Tuning a minibinder against a prolyl 4-hydroxylase domain protein

A tryptophan on one of the target's strands meets both helices of this 64-residue minibinder, in a site otherwise built mostly from loops. The target is a prolyl 4-hydroxylase alpha subunit Fe(2+) 2OG dioxygenase domain-containing protein from a viral metagenome. All structures and binding effects here are computed, and none is measured.

Target sequence: MEKIIVQDNFLNQDELKKCIDIINSNSWKWGHSSTGSRSDNQFWVMDLFDNEYFSKDIKNVIEKHFSKKFKITRLYVNAHTYGQDGSYHTDSENPNNYSFCLYLTNIKEENIETAGGHLFFKFPELNYKIGYEPKFNRGIFFPSNYIHKATSFSRYIMDLRICVAWKLEEIL

Starting binder: SIFDEETRKNYLKNYKRFVKQLQKIYKRIMKEAKKNGMTEEDEKELEQIKFRIEDHKEMVKRLQ

Modelled complex:
């Protein structure tokens, strides 16, 4: 079974600044959800598929980091506000597919333990879930067939929970 | 922690835009449902949007 890989401080400062500037210069759209259903919990999204900085430059950073070549199948950034939890899902049943999540909300490290907003993974054989904090500039790489969900921050946190998601297919 | 001024202004701008967008979407769904008949899916989506409008208005107040 493949592993979930966590890489802190994934981007350098110039890359971080440019990613954040691009996101701050664009408009959020309502209606994204874990399943695509109108009745599922919805949250905010920007489609980044055609943004070359994310689809080419940062893709190259990802490929170098994991020593793999990828084709992007989907690329977007989500914003979750309080109460906008996702639901458990997989991103693809294709075992050749991977998901990469990059967290861009700058909550101070000492507060993240109480903020919530974990990415949770669910495995059929376990009677517990495995959660990862959405630390600023943390990348999380995992097989797309892993069952997972995003959760929202505590109601006292007014930050947007910002996660860039690359959905990737490995090219051999 | 208390946001710096730039971050506070950016989040305030975002939440104000969220409220405007959600209000437009609510009105569009309601108009279409009155014309074509309200579905169960319409009802669930409208209730979610109504809650989000109120939550986001509260965030606007807190950020001002």
């Amino acid at each position: 079974m493949e592993k979930i890989i966590v890489q802190d401080n994934f981007l350098n400062q110039d890359e971080l600044k440019k990613c954040i500037d691009i996101i701050n210069s664009n408009s959020w759209k309502w209606g994204h959800s874990s399943t695509g259903s109108r009745s599922d919990n919805q949250f905010w999204v920007m489609d980044l598929f055609d943004n070359e900085y994310f689809s080419k430059d940062i893709k190259n950073v990802i490929e170098k980091h994991f020593s793999k070549k990828f084709k992007i199948t989907r690329l977007y950034v989500n914003a979750h506000t309080y109460g906008q939890d996702g639901s458990y899902h997989t991103d693809s049943e294709n075992p050749n597919n991977y998901s990469f999540c990059l967290y861009l909300t700058n909550i101070k490290e000492e507060n993240i333990e109480t903020a919530g907003g974990h990415l949770f993974f669910k495995f059929p054989e376990l009677n517990y879930k495995i959660g990862y904090e959405p630390k600023f500039n943390r990348g999380i790489f995992f097989p797309s067939n892993y069952i997972h969900k995003a959760t929202s921050f505590s109601r006292y946190i007014m930050d947007l929970r910002i996660c860039v998601a690359w959905k990737l297919e490995e090219i051999l | 922690s208390i946001f710096d001024e730039e971050t506070r202004k950016n989040y305030l701008k975002n939440y104000k835009r969220f409220v405007k967008q959600l209000q437009k979407i609510y009105k569009r769904i309601m108009k279409e449902a009155k014309k074509n008949g309200m579905t169960e899916e319409d009802e669930k989506e409208l209730e979610q949007i109504k809650f989000r409008i109120e939550d986001h208005k509260e965030m606007v107040k807190r950020l001002q």

That tryptophan is W30. The binder's first helix covers it along with target W28, W44 and L160, while the second runs past target R38, the T81 to Q84 loop and M158. Each trial alters the baseline, meaning the best design so far, and every substitution is in the binder.

Trial 1 makes I2D in the binder's opening loop, where isoleucine has no lasting contact with the target. The modelled interaction is about the same, so the baseline stays. D2 hydrogen-bonds to target K108, but through its backbone, which needs no particular side chain.

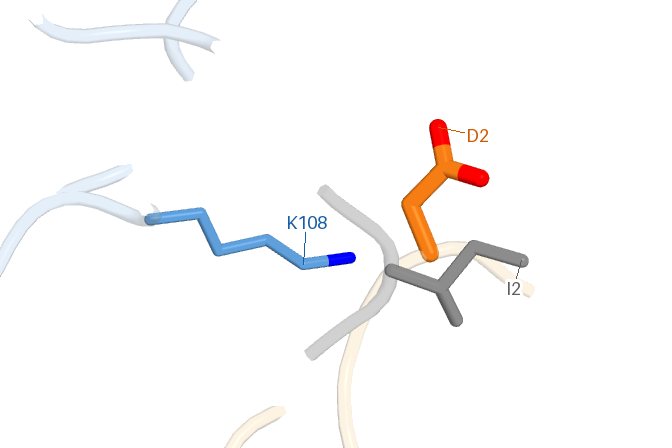
I2D near target K108, with the old side chain gray, the new one orange and the target's residues blue. Each close-up shows one of several predicted models, with close polar atoms joined by dashes; a bond that most other predictions lack is treated as absent in the text.

Trial 2 tries Y11M on the first helix, replacing a ring that rests against target D159 and L160. Predicted strength hardly moves, and Y11 stays. Methionine lies against target M158 and D159 instead, apparently an even trade.

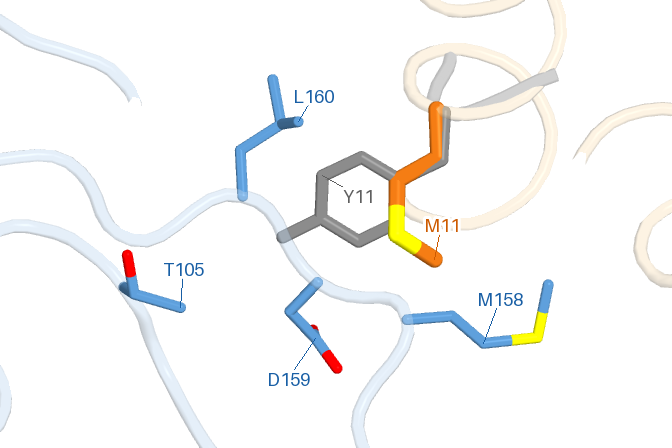
Y11M with target T105, M158, D159 and L160.

In trial 3, L22I reshapes a first-helix leucine that sits against target W30 and W44. The modelled interaction holds level, leaving the baseline as it is. Isoleucine reaches both tryptophans too, suggesting that they accept either hydrophobic shape.

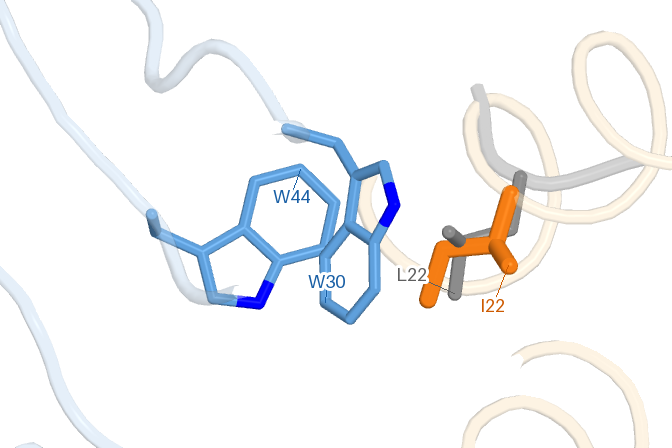
L22I beside target W30 and W44.

Trial 4 combines F3Y/K13R/D55Y. In the opening loop, F3 lies against target M158 and D159. K13 on the first helix only grazes target N24, as D55 on the second does target Y82. The modelled interaction gets stronger, and all three enter the baseline. Y3 keeps the ring contacts and adds a hydrogen bond to target D159, while R13 bonds to the backbone of target N24. Y55 lays a ring against target Y82 and bonds to the backbone of target R155. Any of these could contribute, and the trial cannot separate them.

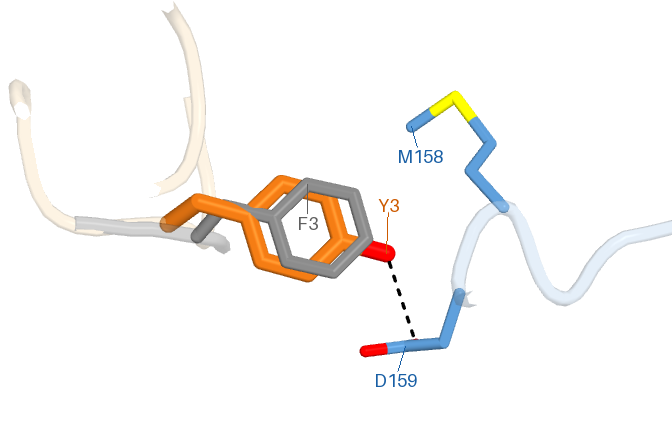
F3Y with target M158 and D159.

Trial 5 is H56D, at a second-helix histidine touching target T81. This strengthens the modelled interaction, so D56 is carried forward. The aspartate only brushes target W44 and T81, and binder Y11 regains a contact with target L160 that it lost in the previous trial. These contacts do not really explain the gain.

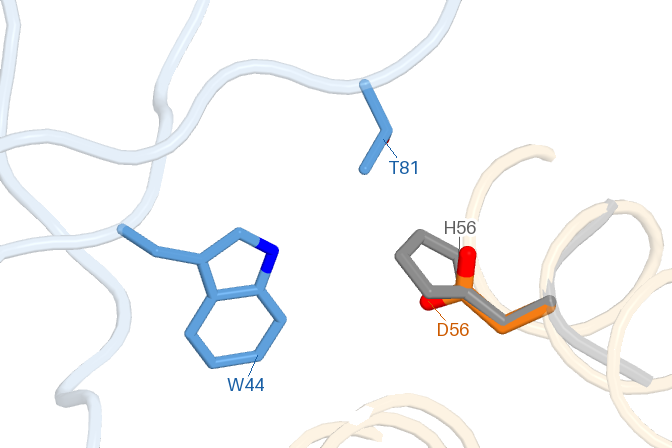
H56D near target W44 and T81.

Trial 6 introduces Y11R/L22V/E41R. Y11 hydrogen-bonds to target D159 and touches L160, L22 meets target W30 and W44, and E41 on the second helix forms a salt bridge with target R38. The modelled interaction becomes far weaker, and the set is dropped. R11 pairs with target D159, but binder Y3 loses its hold on that residue. V22 still reaches both tryptophans, while R41 gives up the salt bridge. Competition for target D159 and a like charge beside target R38 are both plausible costs.

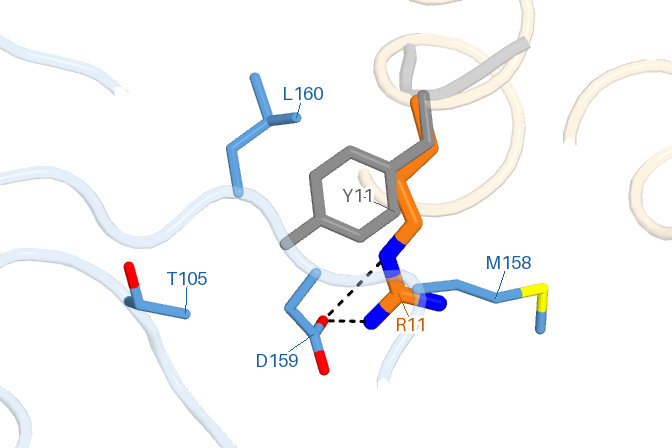
Y11R with target T105, M158, D159 and L160.

Y11V/F18Q/F51Y makes up trial 7. Y11 engages target D159 and L160, F18 on the first helix nestles among target W28, W44 and L160, and F51 on the second leans on target Y82. The result is a much weaker modelled interaction, so none is kept. Of the target's residues, V11 touches only M158, Q18 retains only W44, and Y51 scarcely reaches Y82. A polar amide in a hydrophobic cluster is a likely problem, though all three positions lose contacts.

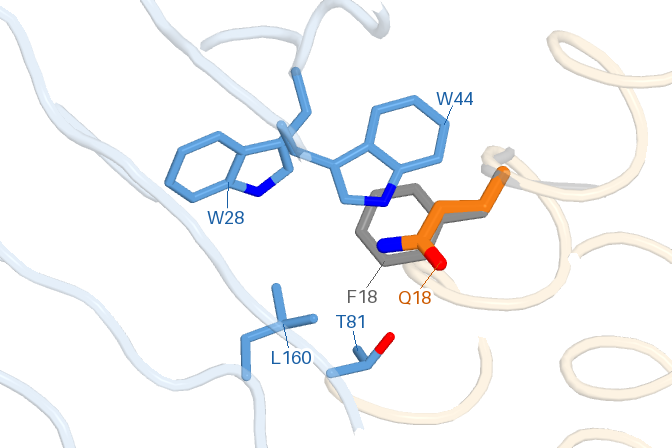
F18Q among target W28, W44, T81 and L160.

Trial 8 makes R52Q on the second helix. The arginine lies against target W30 and Q84 and hydrogen-bonds to target T81 and the Y82 backbone. The modelled interaction comes out stronger, and Q52 joins the baseline. Glutamine leaves the tryptophan, keeps both hydrogen bonds and adds one to target Q84. A shorter, neutral amide, able to donate and accept hydrogen bonds, probably suits this polar loop better.

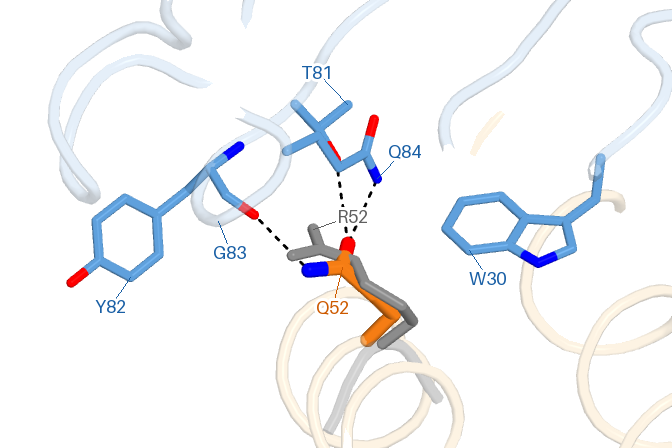
R52Q with target W30 and T81 through Q84.

Trial 9 tests Y3F/K44Y/E45G. Y3 hydrogen-bonds to both the side chain and backbone of target D159. On the second helix, K44 touches target S39, while E45 pairs with target R38 and bonds to Q42. The modelled interaction weakens, and the baseline stands. F3 keeps its packing but has no hydroxyl for those bonds, Y44 covers target S39 and D40, and G45 makes no lasting contact. The lost polar bonds may be responsible, and glycine could also loosen the helix.

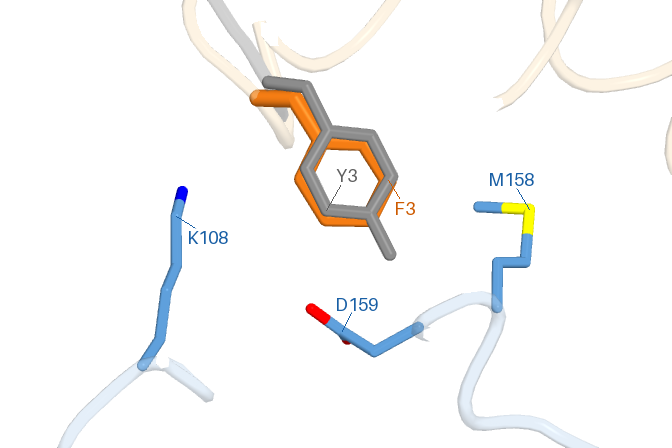
Y3F with target K108, M158 and D159.

In trial 10, Y11H replaces a tyrosine that now both touches and hydrogen-bonds to target D159. There is little change in the modelled interaction, and tyrosine remains. Histidine makes the same contacts, so a smaller polar ring seems able to do the job.

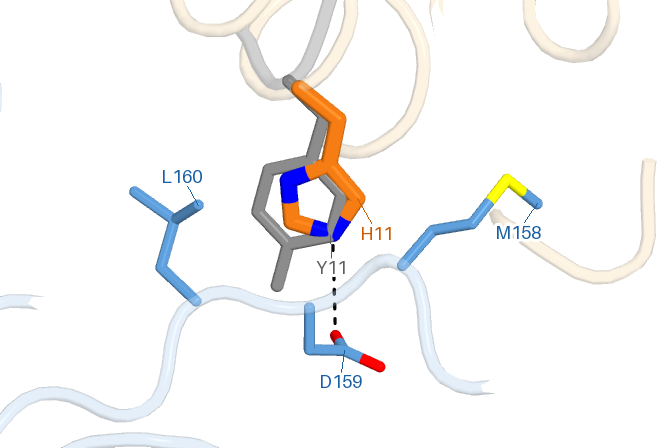
Y11H beside target M158, D159 and L160.

Trial 11 brings F18N/F51M/Y55F. F18 contacts target W28, W44 and L160, F51 and Y55 both meet target Y82, and Y55 also touches target R155 and bonds to its backbone. A weaker modelled interaction follows, and the set is discarded. N18 holds only target W44, and M51 has no stable contact. F55 rests on target T81, Y82 and R155 without the hydrogen bond. Reduced aromatic packing is a reasonable explanation, but no single substitution can be blamed.

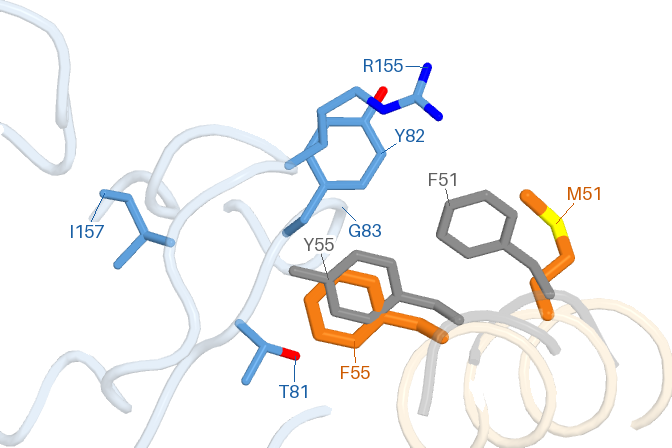
Y55F and F51M with target T81, Y82, G83, R155 and I157.

Trial 12 applies N14E/F18Y/E45D. N14 on the first helix touches target L160, F18 occupies its hydrophobic cluster, and E45 engages target R38 and Q42. The modelled interaction weakens sharply, so nothing carries over. E14 merely skims target W28, yet Y18 and D45 keep their predecessors' partners. The contacts hardly account for so large a loss, though burying a hydroxyl or placing a charge near the tryptophans might.

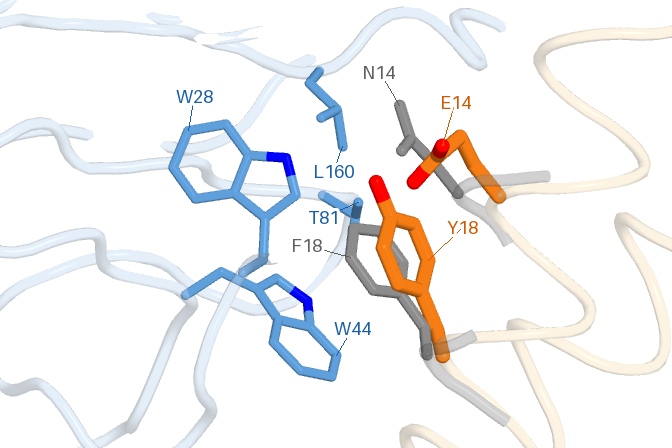
F18Y and N14E near target W28, W44, T81 and L160.

Trial 13 is Y15D/E45L/L63V. Y15 on the first helix lies against target T81 and L160 and bonds to the M158 backbone. E45 holds target R38 and Q42, and L63, at the end of the second helix, touches target M158. The modelled interaction is far weaker, and the baseline is retained. D15 loses all lasting contact, L45 trades its polar bonds for packing against target W30 and Q42, and V63 still reaches target M158. Losing the tyrosine, the salt bridge or both probably explains the drop.

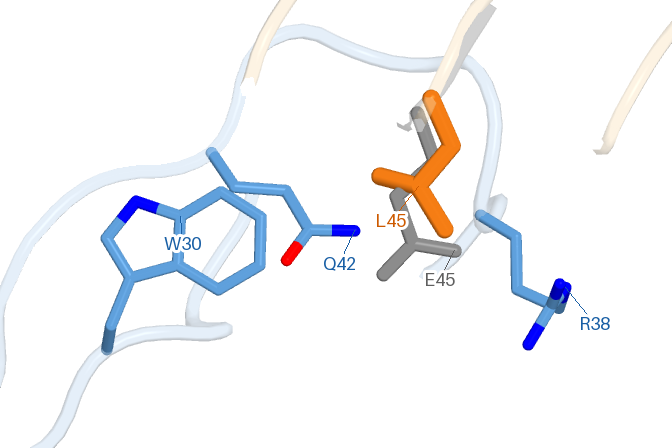
E45L with target W30, R38 and Q42.

In trial 14, Q52N shortens the amide that bonds to target T81, Q84 and the Y82 backbone. The modelled interaction is essentially unchanged, and Q52 stays. Of those bonds, asparagine keeps only the one to target Q84, while binder F18 gains contact with target T81. The full set of bonds therefore seems dispensable.

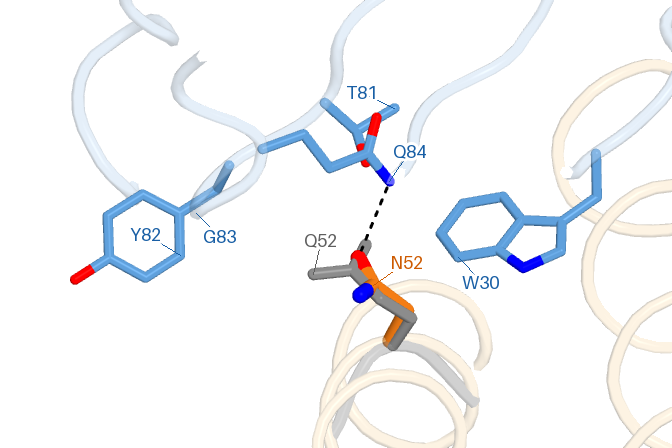
Q52N with target W30 and T81 through Q84.

Trial 15 makes F18L alone, changing the ring that spans target W28, W44 and L160. The modelled interaction gets weaker, so F18 is kept. Leucine touches both tryptophans but misses target L160, which also loses contact with binder N14. Being hydrophobic is apparently not enough here, and the breadth of the phenyl ring likely matters.

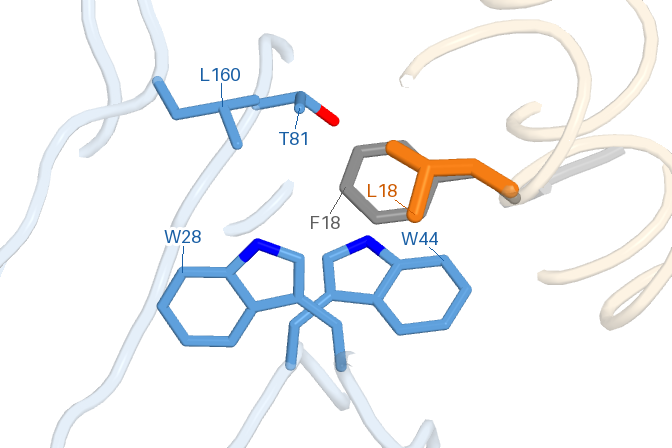
F18L among target W28, W44, T81 and L160.

Trial 16 combines N14L/K31E/Q52P. N14 touches target L160, K31 on the first helix has no regular target partner, and Q52 bonds to the target's T81 to Q84 loop. Together they weaken the modelled interaction and are set aside. L14 still meets target L160, and E31 remains out of contact. P52 rests on target W30 with none of the loop bonds. Their loss, along with proline's tendency to distort a helix, is the likeliest cause.

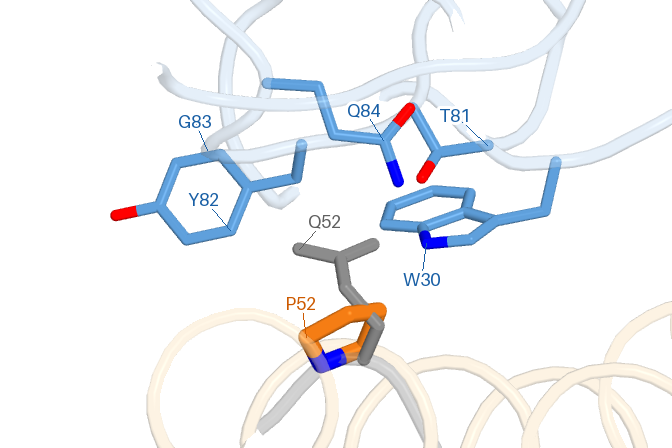
Q52P with target W30 and T81 through Q84.

Trial 17 tries D42V, at a second-helix aspartate salt-bridged to target R38. The modelled interaction stays about as strong, and the baseline is unchanged. Valine hardly reaches the arginine, and binder E41 loses its bridge too, but binder E32 forms a new one. The acids around target R38 appear able to cover for one another.

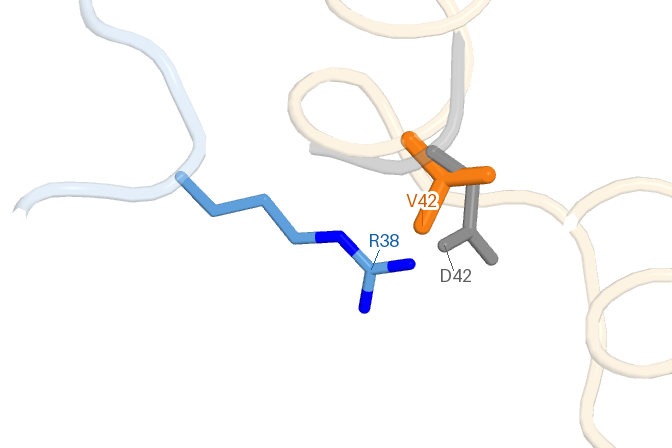
D42V beside target R38.

The best design overall is the baseline from trial 8, carrying F3Y/K13R/R52Q/D55Y/H56D. Its modelled interaction is far stronger than the starting binder's, and its interface is predicted with confidence.

Final binder: SIYDEETRKNYLRNYKRFVKQLQKIYKRIMKEAKKNGMTEEDEKELEQIKFQIEYDKEMVKRLQ

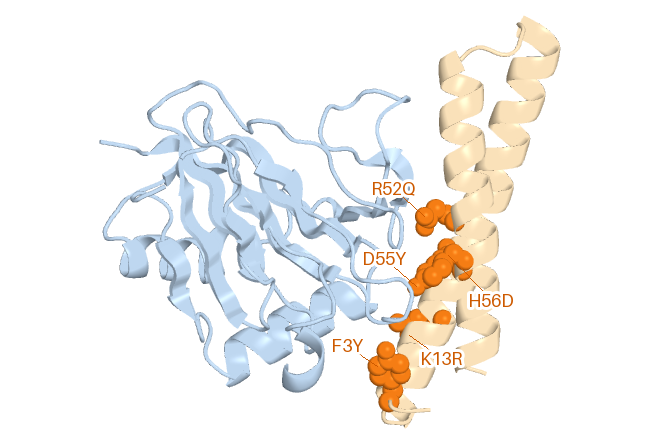
The whole final complex, with the target pale blue, the binder pale orange and side chains that differ from the start as orange spheres.

For this target, the predictions favor a hydrophobic first-helix face over target W28, W30, W44 and L160. Phenylalanine at binder position 18 has the clearest support, since leucine alone weakens predicted binding and every combination that replaces the residue also loses. Binder Y15, L22 and I25 complete that face, with isoleucine tolerated at 22, and Q21 bonds to the backbone of target W28 and W30.

Around that core, the predictions favor hydrogen-bonding partners for the target's loops. A neutral amide at binder position 52 and aspartate at 56 each have support from single substitutions. Tyrosines at 3 and 55 reach target D159 and the R155 backbone, though their evidence comes only from combinations. Position 11 accepts tyrosine, histidine or methionine. Target R38 is best met by acids such as binder E41 and E45, while D42 can be spared.

The changes to avoid, judging mostly from combined substitutions, are smaller or polar residues at binder position 18, aspartate at 15, proline at 52, arginine or valine at 11, and a positive charge at 41 or loss of the acid at 45.